The starting design is an antibody Fv directed at a helix-hairpin-helix motif domain-containing DNA polymerase protein from Mycoplasma sp. All structures and binding outcomes here are computed predictions, not measurements.

Target: MSRGFKFRNIDIYRSLEKTFILHEDNESLIIPLMAIDGLGEQVAKNIVVEREKGSFISEKDFIDRTKINKTQLGKLKALDILNFN

Starting design: VH: QVQLVQSGGGVVQPRRSLRLSCAASGFTFSKYFMHWVRQAPGKGLEWVAVIFPGLGEIYYADSVKGRFTVSRDNSKNTLYLQMNSLRAEDTSVYYCARERIYLYFDSGGEQPLWTWGQGTLVTVSS VL: QPVLTQPPSASGSPGQRVTISCSGSSSDIGGSRVNWYQQLPGTAPKLLIYSDNNRPSGVPDRFSGSKSGTSASLAISGLQSEDEAVYYCAADGYSDDDLYVFGGGTKLTVL

Predicted complex (target, then binder):
Amino acid sequence: MSRGFKFRNIDIYRSLEKTFILHEDNESLIIPLMAIDGLGEQVAKNIVVEREKGSFISEKDFIDRTKINKTQLGKLKALDILNFN
Amino acid sequence: QVQLVQSGGGVVQPRRSLRLSCAASGFTFSKYFMHWVRQAPGKGLEWVAVIFPGLGEIYYADSVKGRFTVSRDNSKNTLYLQMNSLRAEDTSVYYCARERIYLYFDSGGEQPLWTWGQGTLVTVSS
Amino acid sequence: QPVLTQPPSASGSPGQRVTISCSGSSSDIGGSRVNWYQQLPGTAPKLLIYSDNNRPSGVPDRFSGSKSGTSASLAISGLQSEDEAVYYCAADGYSDDDLYVFGGGTKLTVL
């Protein structure tokens, strides 16, 4: 896909709304949030804004702060990128 | 190549049951959202149900809750719609569809975000 | 239950531009993304526009999508006779019961 770059899974605390991020290894790109089909700009922005206020502590907390819908949440869970501890 | 081949339709009497099948090929079946969508003759598209990837959570439209059951058999790469207590208003062409999670990364126009089966007609009449 | 509202019909002459609207709530359209499907007579629906304004491979660039506020629009420029079809918008629902919602469909007639 990208010339010589590998892709890294979405990172809820690093991924931008629309733009890839070059990973510290200089060989990988971190996938943006809106690469997920159906994840709209408002929810992507909510994720980015809310993570700066503090970590997400539960699934309920994530839903309440981001206003994510069930389909979008299901896509994030299928990508194994949500971790609440 | 991604394909969804449907079977199991036909004519059935009210209050009876019918099971629709959607055989999938060309992809890892359990990694995708799989939908049922129906279209009554001369009418628009109506979403019926979805099964999520991974743990396989299932959601139904209010119009079919308690009567229809979605299941999948990963060993046969097949999605099922069990339709019980059928009513005349369930008469429709039923489509299965696959929904992808990611929008990108296709340099050459890979598989569509939504891939549809060919449709199966179910007619519920006396 | 969530509703995406489309005009029931639209028409245009060959070569003209036609637009089809899709209206919903800010949560249904603003928080999600809109897909457009083309259904030719007697066939299964086909994805025409995804994620508001993107075209799948093989879809001509005379089809375009846009979204603003609680409204989405499909535009077809250079209208051709083979564009005669029913067009559906769709988006994720925020309802506990309806996770994917289609508009009522717009029957496009090429005059």
């Amino acid at each position: 896909m990208s010339r010589g770059f590998k892709f890294r899974n979405i990172d809820i605390y690093r991924s931008l709304e629309k733009t890839f991020i070059l990973h510290e290894d200089n060989e990988s790109l971190i996938i943006p949030l809106m690469a997920i089909d159906g994840l709209g700009e408002q929810v992507a922005k909510n994720i980015v804004v809310e993570r700066e206020k503090g970590s997400f502590i539960s699934e309920k907390d994530f839903i309440d702060r981001t206003k994510i819908n069930k389909t979008q949440l299901g896509k994030l869970k299928a990508l194994d990128i949500l971790n609440f501890n | 190549q991604v394909q969804l081949v449907q079977s199991g339709g036909g004519v059935v009497q009210p209050r009876r049951s019918l099971r629709l099948s959607c055989a999938a090929s060309g992809f890892t079946f359990s990694k995708y959202f799989m939908h049922w969508v129906r279209q009554a003759p001369g009418k628009g598209l109506e979403w019926v149900a979805v099964i999520f990837p991974g743990l396989g959570e299932i959601y139904y439209a209010d119009s079919v809750k308690g009567r229809f059951t979605v299941s999948r058999d990963n060993s046969k790469n097949t999605l099922y719609l069990q339709m019980n207590s059928l009513r005349a208003e369930d008469t429709s062409v039923y489509y299965c569809a696959r929904e992808r999670i990611y929008l990108y990364f296709d340099s050459g126009g890979e598989q569509p975000l939504w891939t549809w089966g060919q449709g199966t007609l179910v007619t519920v009449s006396s | 239950q969530p509703v995406l509202t489309q005009p029931p019909s639209a028409s245009g002459s060959p070569g003209q531009r036609v637009t089809i609207s899709c209206s919903g709530s800010s949560s249904d359209i603003g928080g999600s993304r809109v897909n457009w499907y083309q259904q030719l007579p007697g066939t299964a629906p086909k994805l025409l526009i995804y994620s508001d304004n993107n075209r799948p491979s093989g879809v001509p660039d005379r089809f375009s999508g846009s979204k603003s506020g609680t409204s989405a629009s499909l535009a077809i420029s250079g209208l051709q006779s083979e564009d005669e079809a029913v067009y559906y918008c769709a988006a994720d629902g925020y309802s506990d019961d309806d996770l994917y919602v289609f508009g009522g469909g717009t029957k496009l007639t090429v005059l």

Numbering is sequential along each chain rather than by an antibody scheme. Heavy-chain CDR-H3 lies along the target's Ala35–Asp37 segment and reaches its hydrophobic Phe7, Phe20 and Ile31. Heavy-chain CDR-H1 and CDR-H2 rest on the target's Lys70–Leu79 helix, while the light chain meets target Gly38–Gly40 and Asn69–Gln72. Each step is compared with the baseline, the best design so far, initially this one.

## Step 1: Light-chain 32

With light-chain Ser32Asn, predicted binding goes down. The serine only grazes target Gly38, Gly40, Asn69 and Gln72, and the variant has no reliable pose. A larger side chain may not fit between these loops.

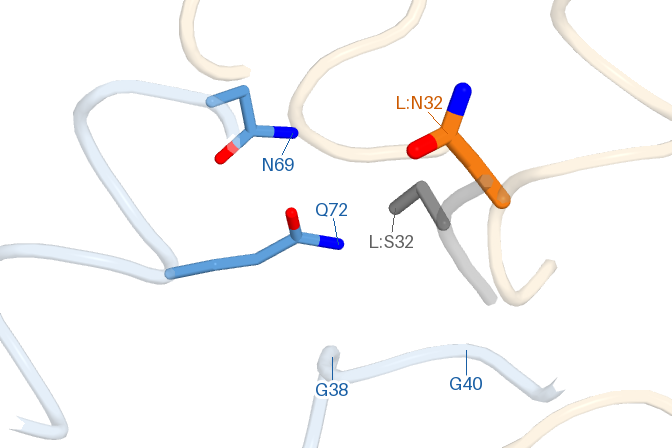
Light-chain Ser32Asn near target Gly38, Gly40, Asn69 and Gln72, with the old side chain gray, the new one orange and the target blue. In every panel, a dashed line is a polar contact in that particular model; a bond that most other predictions lack is treated as absent in the text.

## Step 2: Heavy-chain 33

For heavy-chain Phe33Asn, the computed result is a large loss. The ring lies against target Gly74 and Lys75, and the variant cannot be placed confidently. A small amide probably covers this helix face poorly.

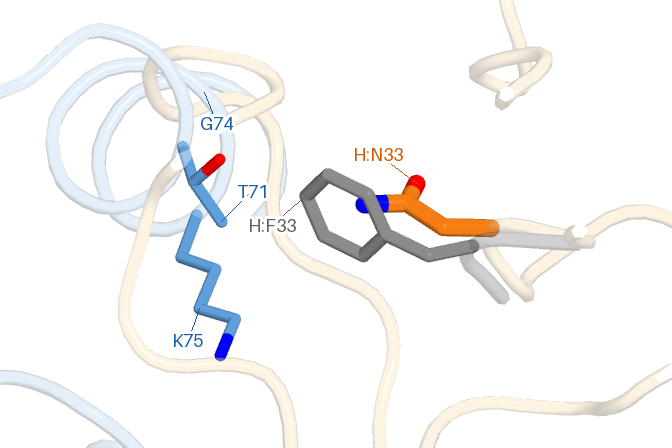
Heavy-chain Phe33Asn, overlaid on the earlier pose, with target Thr71, Gly74 and Lys75.

## Step 3: Heavy-chain 102, 105 and 113

Per the model, combining heavy-chain Tyr102Pro, Phe105Gly and Leu113Gly probably impairs recognition. Side chains contacting target Ile10, Phe20, Ile31 and Asp37 disappear, and no dependable pose emerges. Lost packing or altered loop flexibility could be responsible.

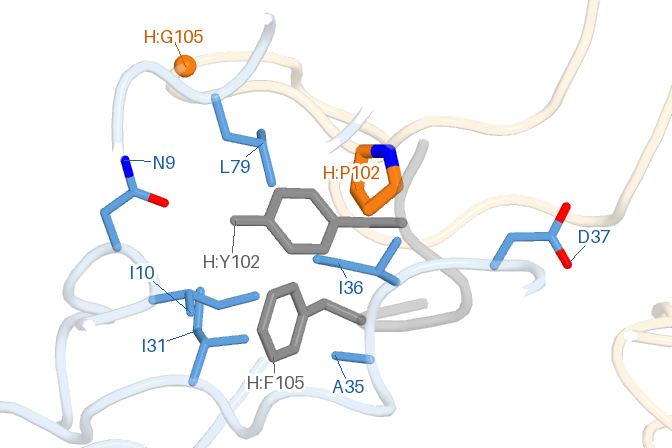
Heavy-chain Tyr102Pro and Phe105Gly, overlaid on the earlier pose, with target Ile10, Ile31 and Ala35.

## Step 4: Heavy-chain 99, 101 and 104

Heavy-chain Glu99Asp, Ile101Arg and Tyr104Asp together shift predicted binding very unfavorably, leaving the pose uncertain. Ile101 packs against target Lys75 and Leu79, and Tyr104 against target Ile31 and Ala35. Charges plausibly suit neither site, and the shorter acid at 99 might miss its salt bridge to target Lys75.

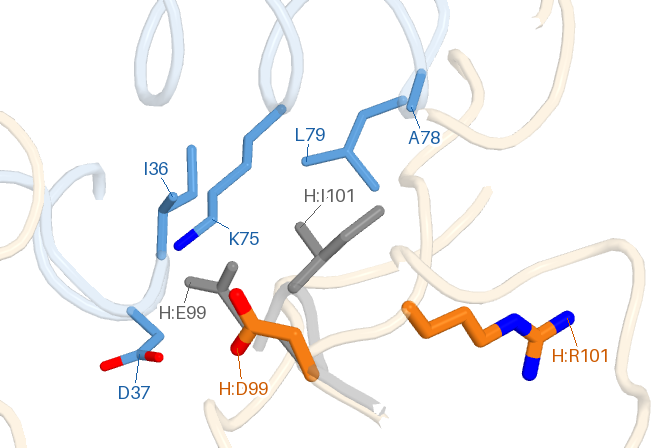
Heavy-chain Ile101Arg and Glu99Asp, overlaid on the earlier pose, with target Asp37, Lys75 and Leu79.

## Step 5: Heavy-chain 33 and 99

Applying heavy-chain Phe33Tyr and Glu99Val yields a much looser predicted binder, without a trustworthy pose. The first adds a hydroxyl near target Gly74, and the second removes the acid paired with target Lys75. Their effects cannot be separated.

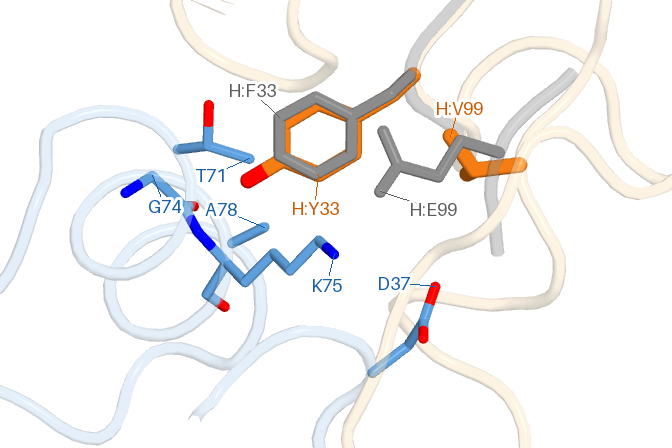
Heavy-chain Phe33Tyr and Glu99Val, overlaid on the earlier pose, with target Asp37, Gly74 and Lys75.

## Step 6: Light-chain 93

The light-chain Gly93His variant is expected to bind far less strongly. The glycine merely brushes target Asn69, and the variant's placement is unresolved. CDR-L3 may need glycine's small size or backbone freedom.

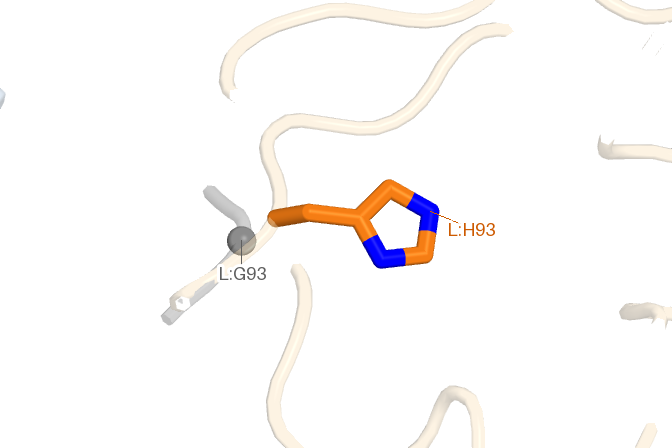
Light-chain Gly93His, with no target residue close enough to draw.

## Step 7: Heavy-chain 99 and light-chain 31

With heavy-chain Glu99Gln and light-chain Gly31Tyr, predicted binding goes up. Tyr31 keeps the glycine's backbone hydrogen bonds to target Gly40 and Gln72 and adds packing against target Gln42, Val43 and Lys67. Neutral Gln99 removes a like charge near target Asp37 but gives up the salt bridge to target Lys75, which now pairs with light-chain Asp92. Either replacement could drive the gain, and both enter the baseline.

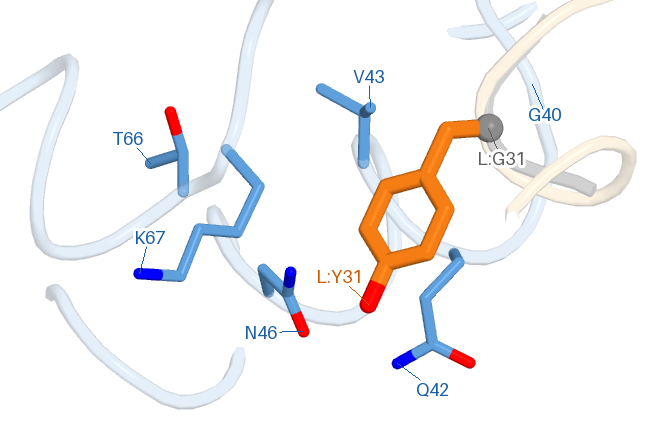
Light-chain Gly31Tyr with target Gly40, Gln42, Val43 and Lys67.

## Step 8: Heavy-chain 103

For heavy-chain Leu103Val, the computed result is near parity, and the baseline stands. Valine retains the backbone hydrogen bond to target Ala35 and the packing on target Ala35 and Asp37, suggesting that leucine's extra length matters little.

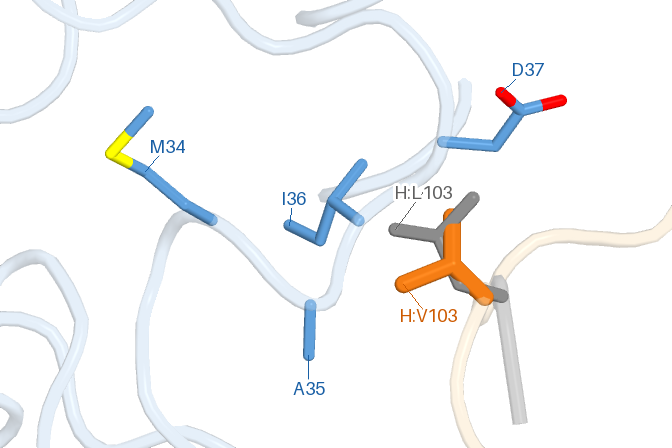
Heavy-chain Leu103Val with target Ala35 and Asp37.

## Step 9: Heavy-chain 102

Per the model, heavy-chain Tyr102Arg probably enhances recognition, and it joins the baseline. Tyrosine hydrogen-bonds to target Asn9 and contacts target Ile10, Ile31, Ala35 and Leu79, whereas arginine keeps only the Leu79 contact. These contacts do not explain the gain.

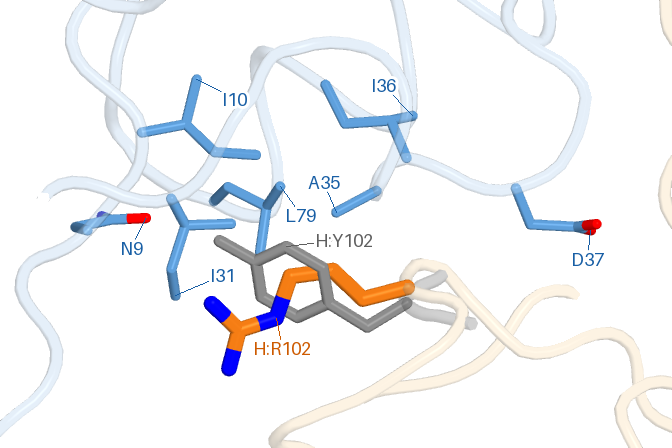
Heavy-chain Tyr102Arg with target Asn9, Ile10, Ile31 and Leu79.

## Step 10: Heavy-chain 105

Heavy-chain Phe105Ile, placed in this baseline, shifts predicted binding unfavorably. Phenylalanine nestles against target Phe7, Phe20 and Ile31, while isoleucine makes no lasting contact, perhaps lacking the reach in this loop arrangement. Heavy-chain Tyr104 takes up some of that packing, apparently not enough.

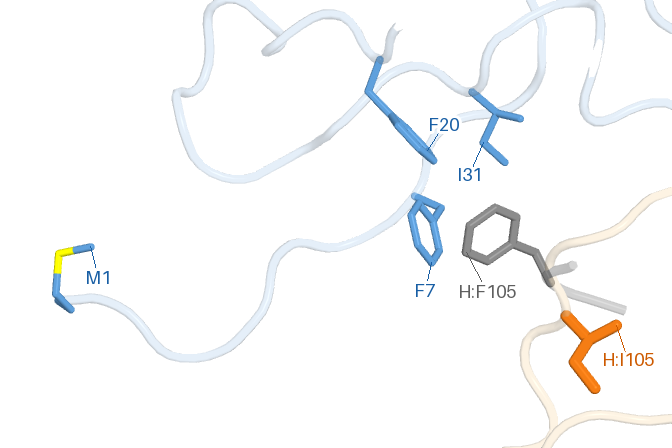
Heavy-chain Phe105Ile with target Phe7, Phe20 and Ile31.

## Step 11: Heavy-chain 103 and light-chain 94

Applying heavy-chain Leu103Met and light-chain Tyr94Ser yields a far looser modelled binder. Methionine holds target Ala35 but lets go of Asp37. Serine loses the tyrosine's hydrogen bonds to target Gln72 and the Lys67 backbone, along with its packing on target Ile68 and Asn69. That broader loss makes Tyr94Ser the likelier cause, though it is not isolated.

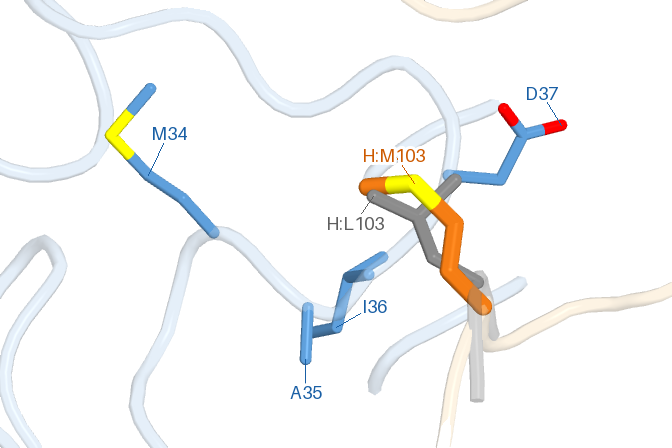
Heavy-chain Leu103Met with target Ala35 and Asp37.

## Step 12: Heavy-chain 33 and 100, light-chain 33

The variant with heavy-chain Phe33Thr and Arg100Ile and light-chain Arg33Asn is predicted to bind much less strongly, and its pose is unreliable. It removes the ring on the target helix, a positive charge near target Asp37, and a long side chain lying across target Gly38–Gly40. Any could matter.

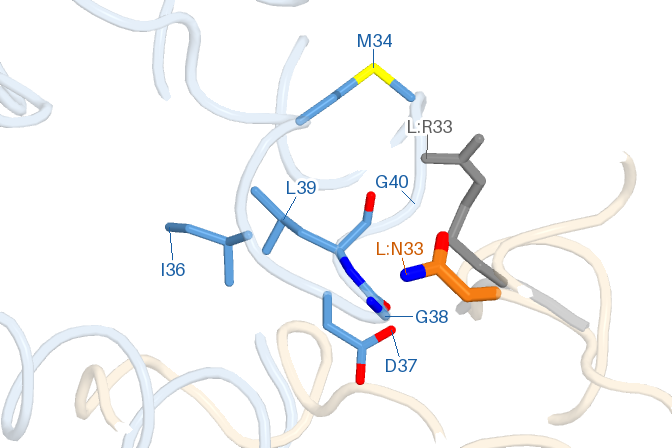
Light-chain Arg33Asn, overlaid on the earlier pose, with target Gly38, Leu39 and Gly40.

## Step 13: Heavy-chain 32

With heavy-chain Tyr32Asn, predicted binding drops sharply and no convincing pose remains. The tyrosine has no persistent target contact, so interface contacts offer no explanation. It may support the neighboring loops.

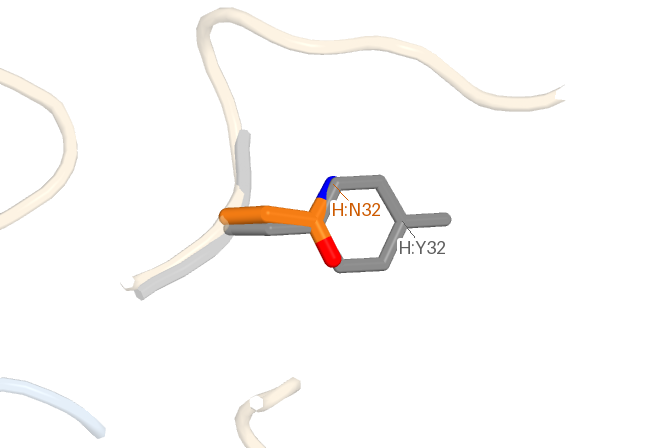
Heavy-chain Tyr32Asn, overlaid on the earlier pose, with no target residue close enough to draw.

## Step 14: Heavy-chain 101 and 104, light-chain 92

For heavy-chain Ile101Val and Tyr104Leu with light-chain Asp92Glu, the computed result is a gain, and all are carried forward. The backbone hydrogen bond to target Asp37 passes from heavy-chain 101 to 102, and that to target Ala35 from 103 to 104, suggesting that CDR-H3 slides by one residue. Val101 adds target Ala78 to its packing, Leu104 adds target Asp37, and Glu92 preserves the salt bridge to target Lys75. The credit belongs to the combination.

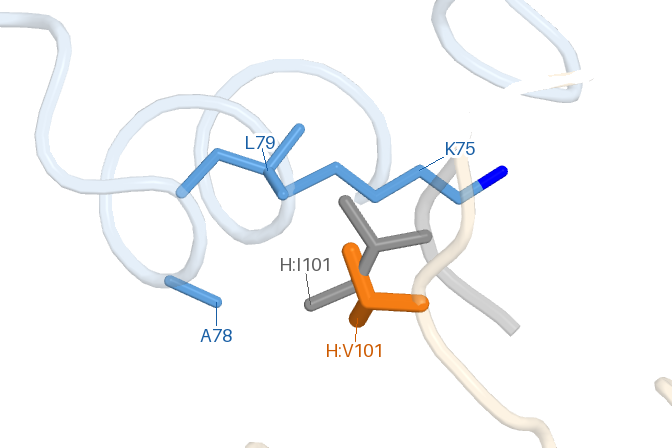
Heavy-chain Ile101Val with target Lys75, Ala78 and Leu79.

## Step 15: Heavy-chain 52, 56 and 105

Per the model, heavy-chain Phe52Leu, Gly56Asn and Phe105Ile together probably impair recognition. Phe52 covers target Lys70, Thr71 and Gly74, but leucine only skims Lys70. Position 56 stays out of steady contact, and Ile105 retains target Phe7, Phe20 and Ile31 while losing Ala35. Reduced helix coverage is a plausible cause.

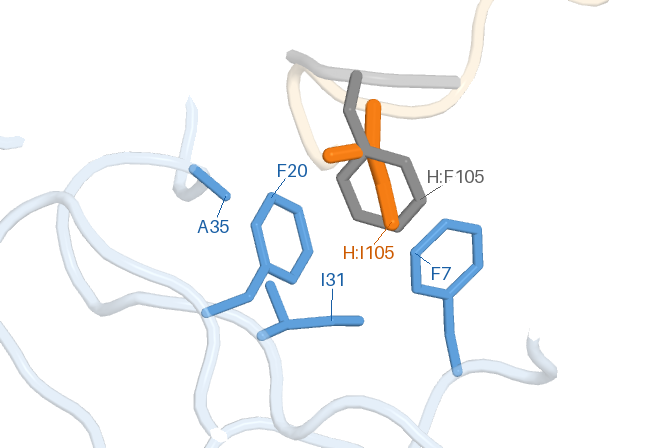
Heavy-chain Phe105Ile with target Phe7, Phe20, Ile31 and Ala35.

## Step 16: Heavy-chain 105

Heavy-chain Phe105Ile alone leaves predicted binding about where it was, and is not adopted. Isoleucine loses target Phe20 and Ala35 but, unlike in step 10, reaches Phe7 and Ile31, possibly because the loop has shifted. This points to the replacements at heavy-chain 52 or 56 in step 15.

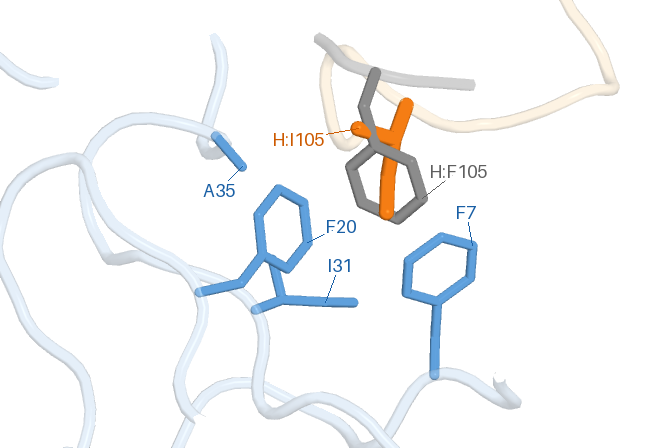
Heavy-chain Phe105Ile beside target Phe7, Phe20, Ile31 and Ala35.

## Step 17: Heavy-chain 52 and 105, light-chain 94

Applying heavy-chain Phe52Leu and Phe105Ile with light-chain Tyr94Ser yields a much looser predicted binder. Ile105 still meets the hydrophobic patch, but Leu52 scarcely reaches the helix and Ser94 abandons target Lys67–Asn69. Light-chain Asp96 also loses its salt bridge to target Lys70. Both variants containing Tyr94Ser suffer large losses, suggesting that this tyrosine is an anchor.

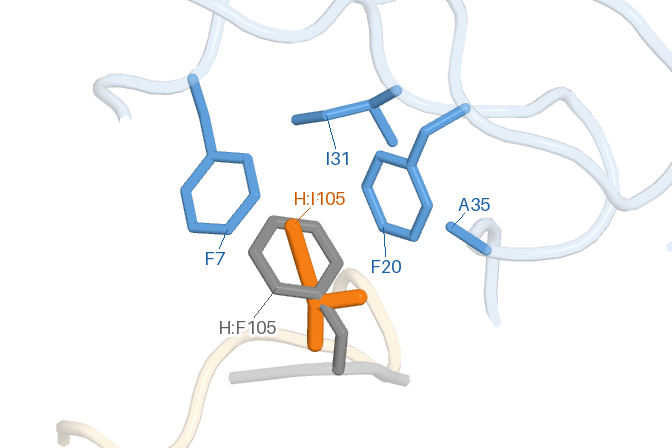
Heavy-chain Phe105Ile near target Phe7, Phe20, Ile31 and Ala35.

## The resulting design

The best design is that of step 14, with heavy-chain Glu99Gln, Ile101Val, Tyr102Arg and Tyr104Leu and light-chain Gly31Tyr and Asp92Glu. It is predicted to bind far better than the start, with a confidently modelled interface.

Final design: VH: QVQLVQSGGGVVQPRRSLRLSCAASGFTFSKYFMHWVRQAPGKGLEWVAVIFPGLGEIYYADSVKGRFTVSRDNSKNTLYLQMNSLRAEDTSVYYCARQRVRLLFDSGGEQPLWTWGQGTLVTVSS VL: QPVLTQPPSASGSPGQRVTISCSGSSSDIGYSRVNWYQQLPGTAPKLLIYSDNNRPSGVPDRFSGSKSGTSASLAISGLQSEDEAVYYCAAEGYSDDDLYVFGGGTKLTVL

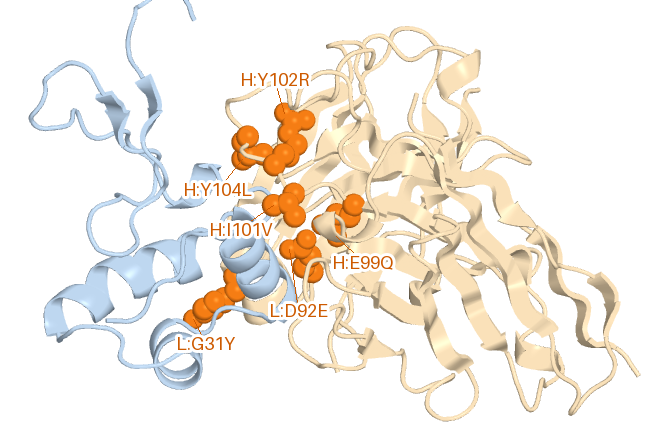
The final complex, with the target pale blue, the binder pale orange and side chains differing from the start as orange spheres.

## What the target wants

The predictions favor phenylalanines at heavy-chain 33 and 52 against the target's Lys70–Lys75 helix face, and tyrosines at light-chain 31 and 94 near target Val43 and Lys67–Asn69. Acids at light-chain 92 and 96 pair with target Lys75 and Lys70, while heavy-chain 99, near target Asp37, can be a neutral glutamine.

In CDR-H3, they favor backbone hydrogen bonds to target Ala35 and Asp37, aliphatic side chains at heavy-chain 101, 103 and 104, and arginine at 102. Heavy-chain 105 needs a hydrophobic side chain that reaches target Phe7 and Ile31, with phenylalanine more dependable than isoleucine.

They disfavor enlarging light-chain Ser32 or Gly93 and replacing heavy-chain Tyr32 or Phe33 with asparagine. On evidence from combined replacements only, they also argue against shrinking light-chain Tyr94 or heavy-chain Phe52, and against charges at heavy-chain 101 and 104.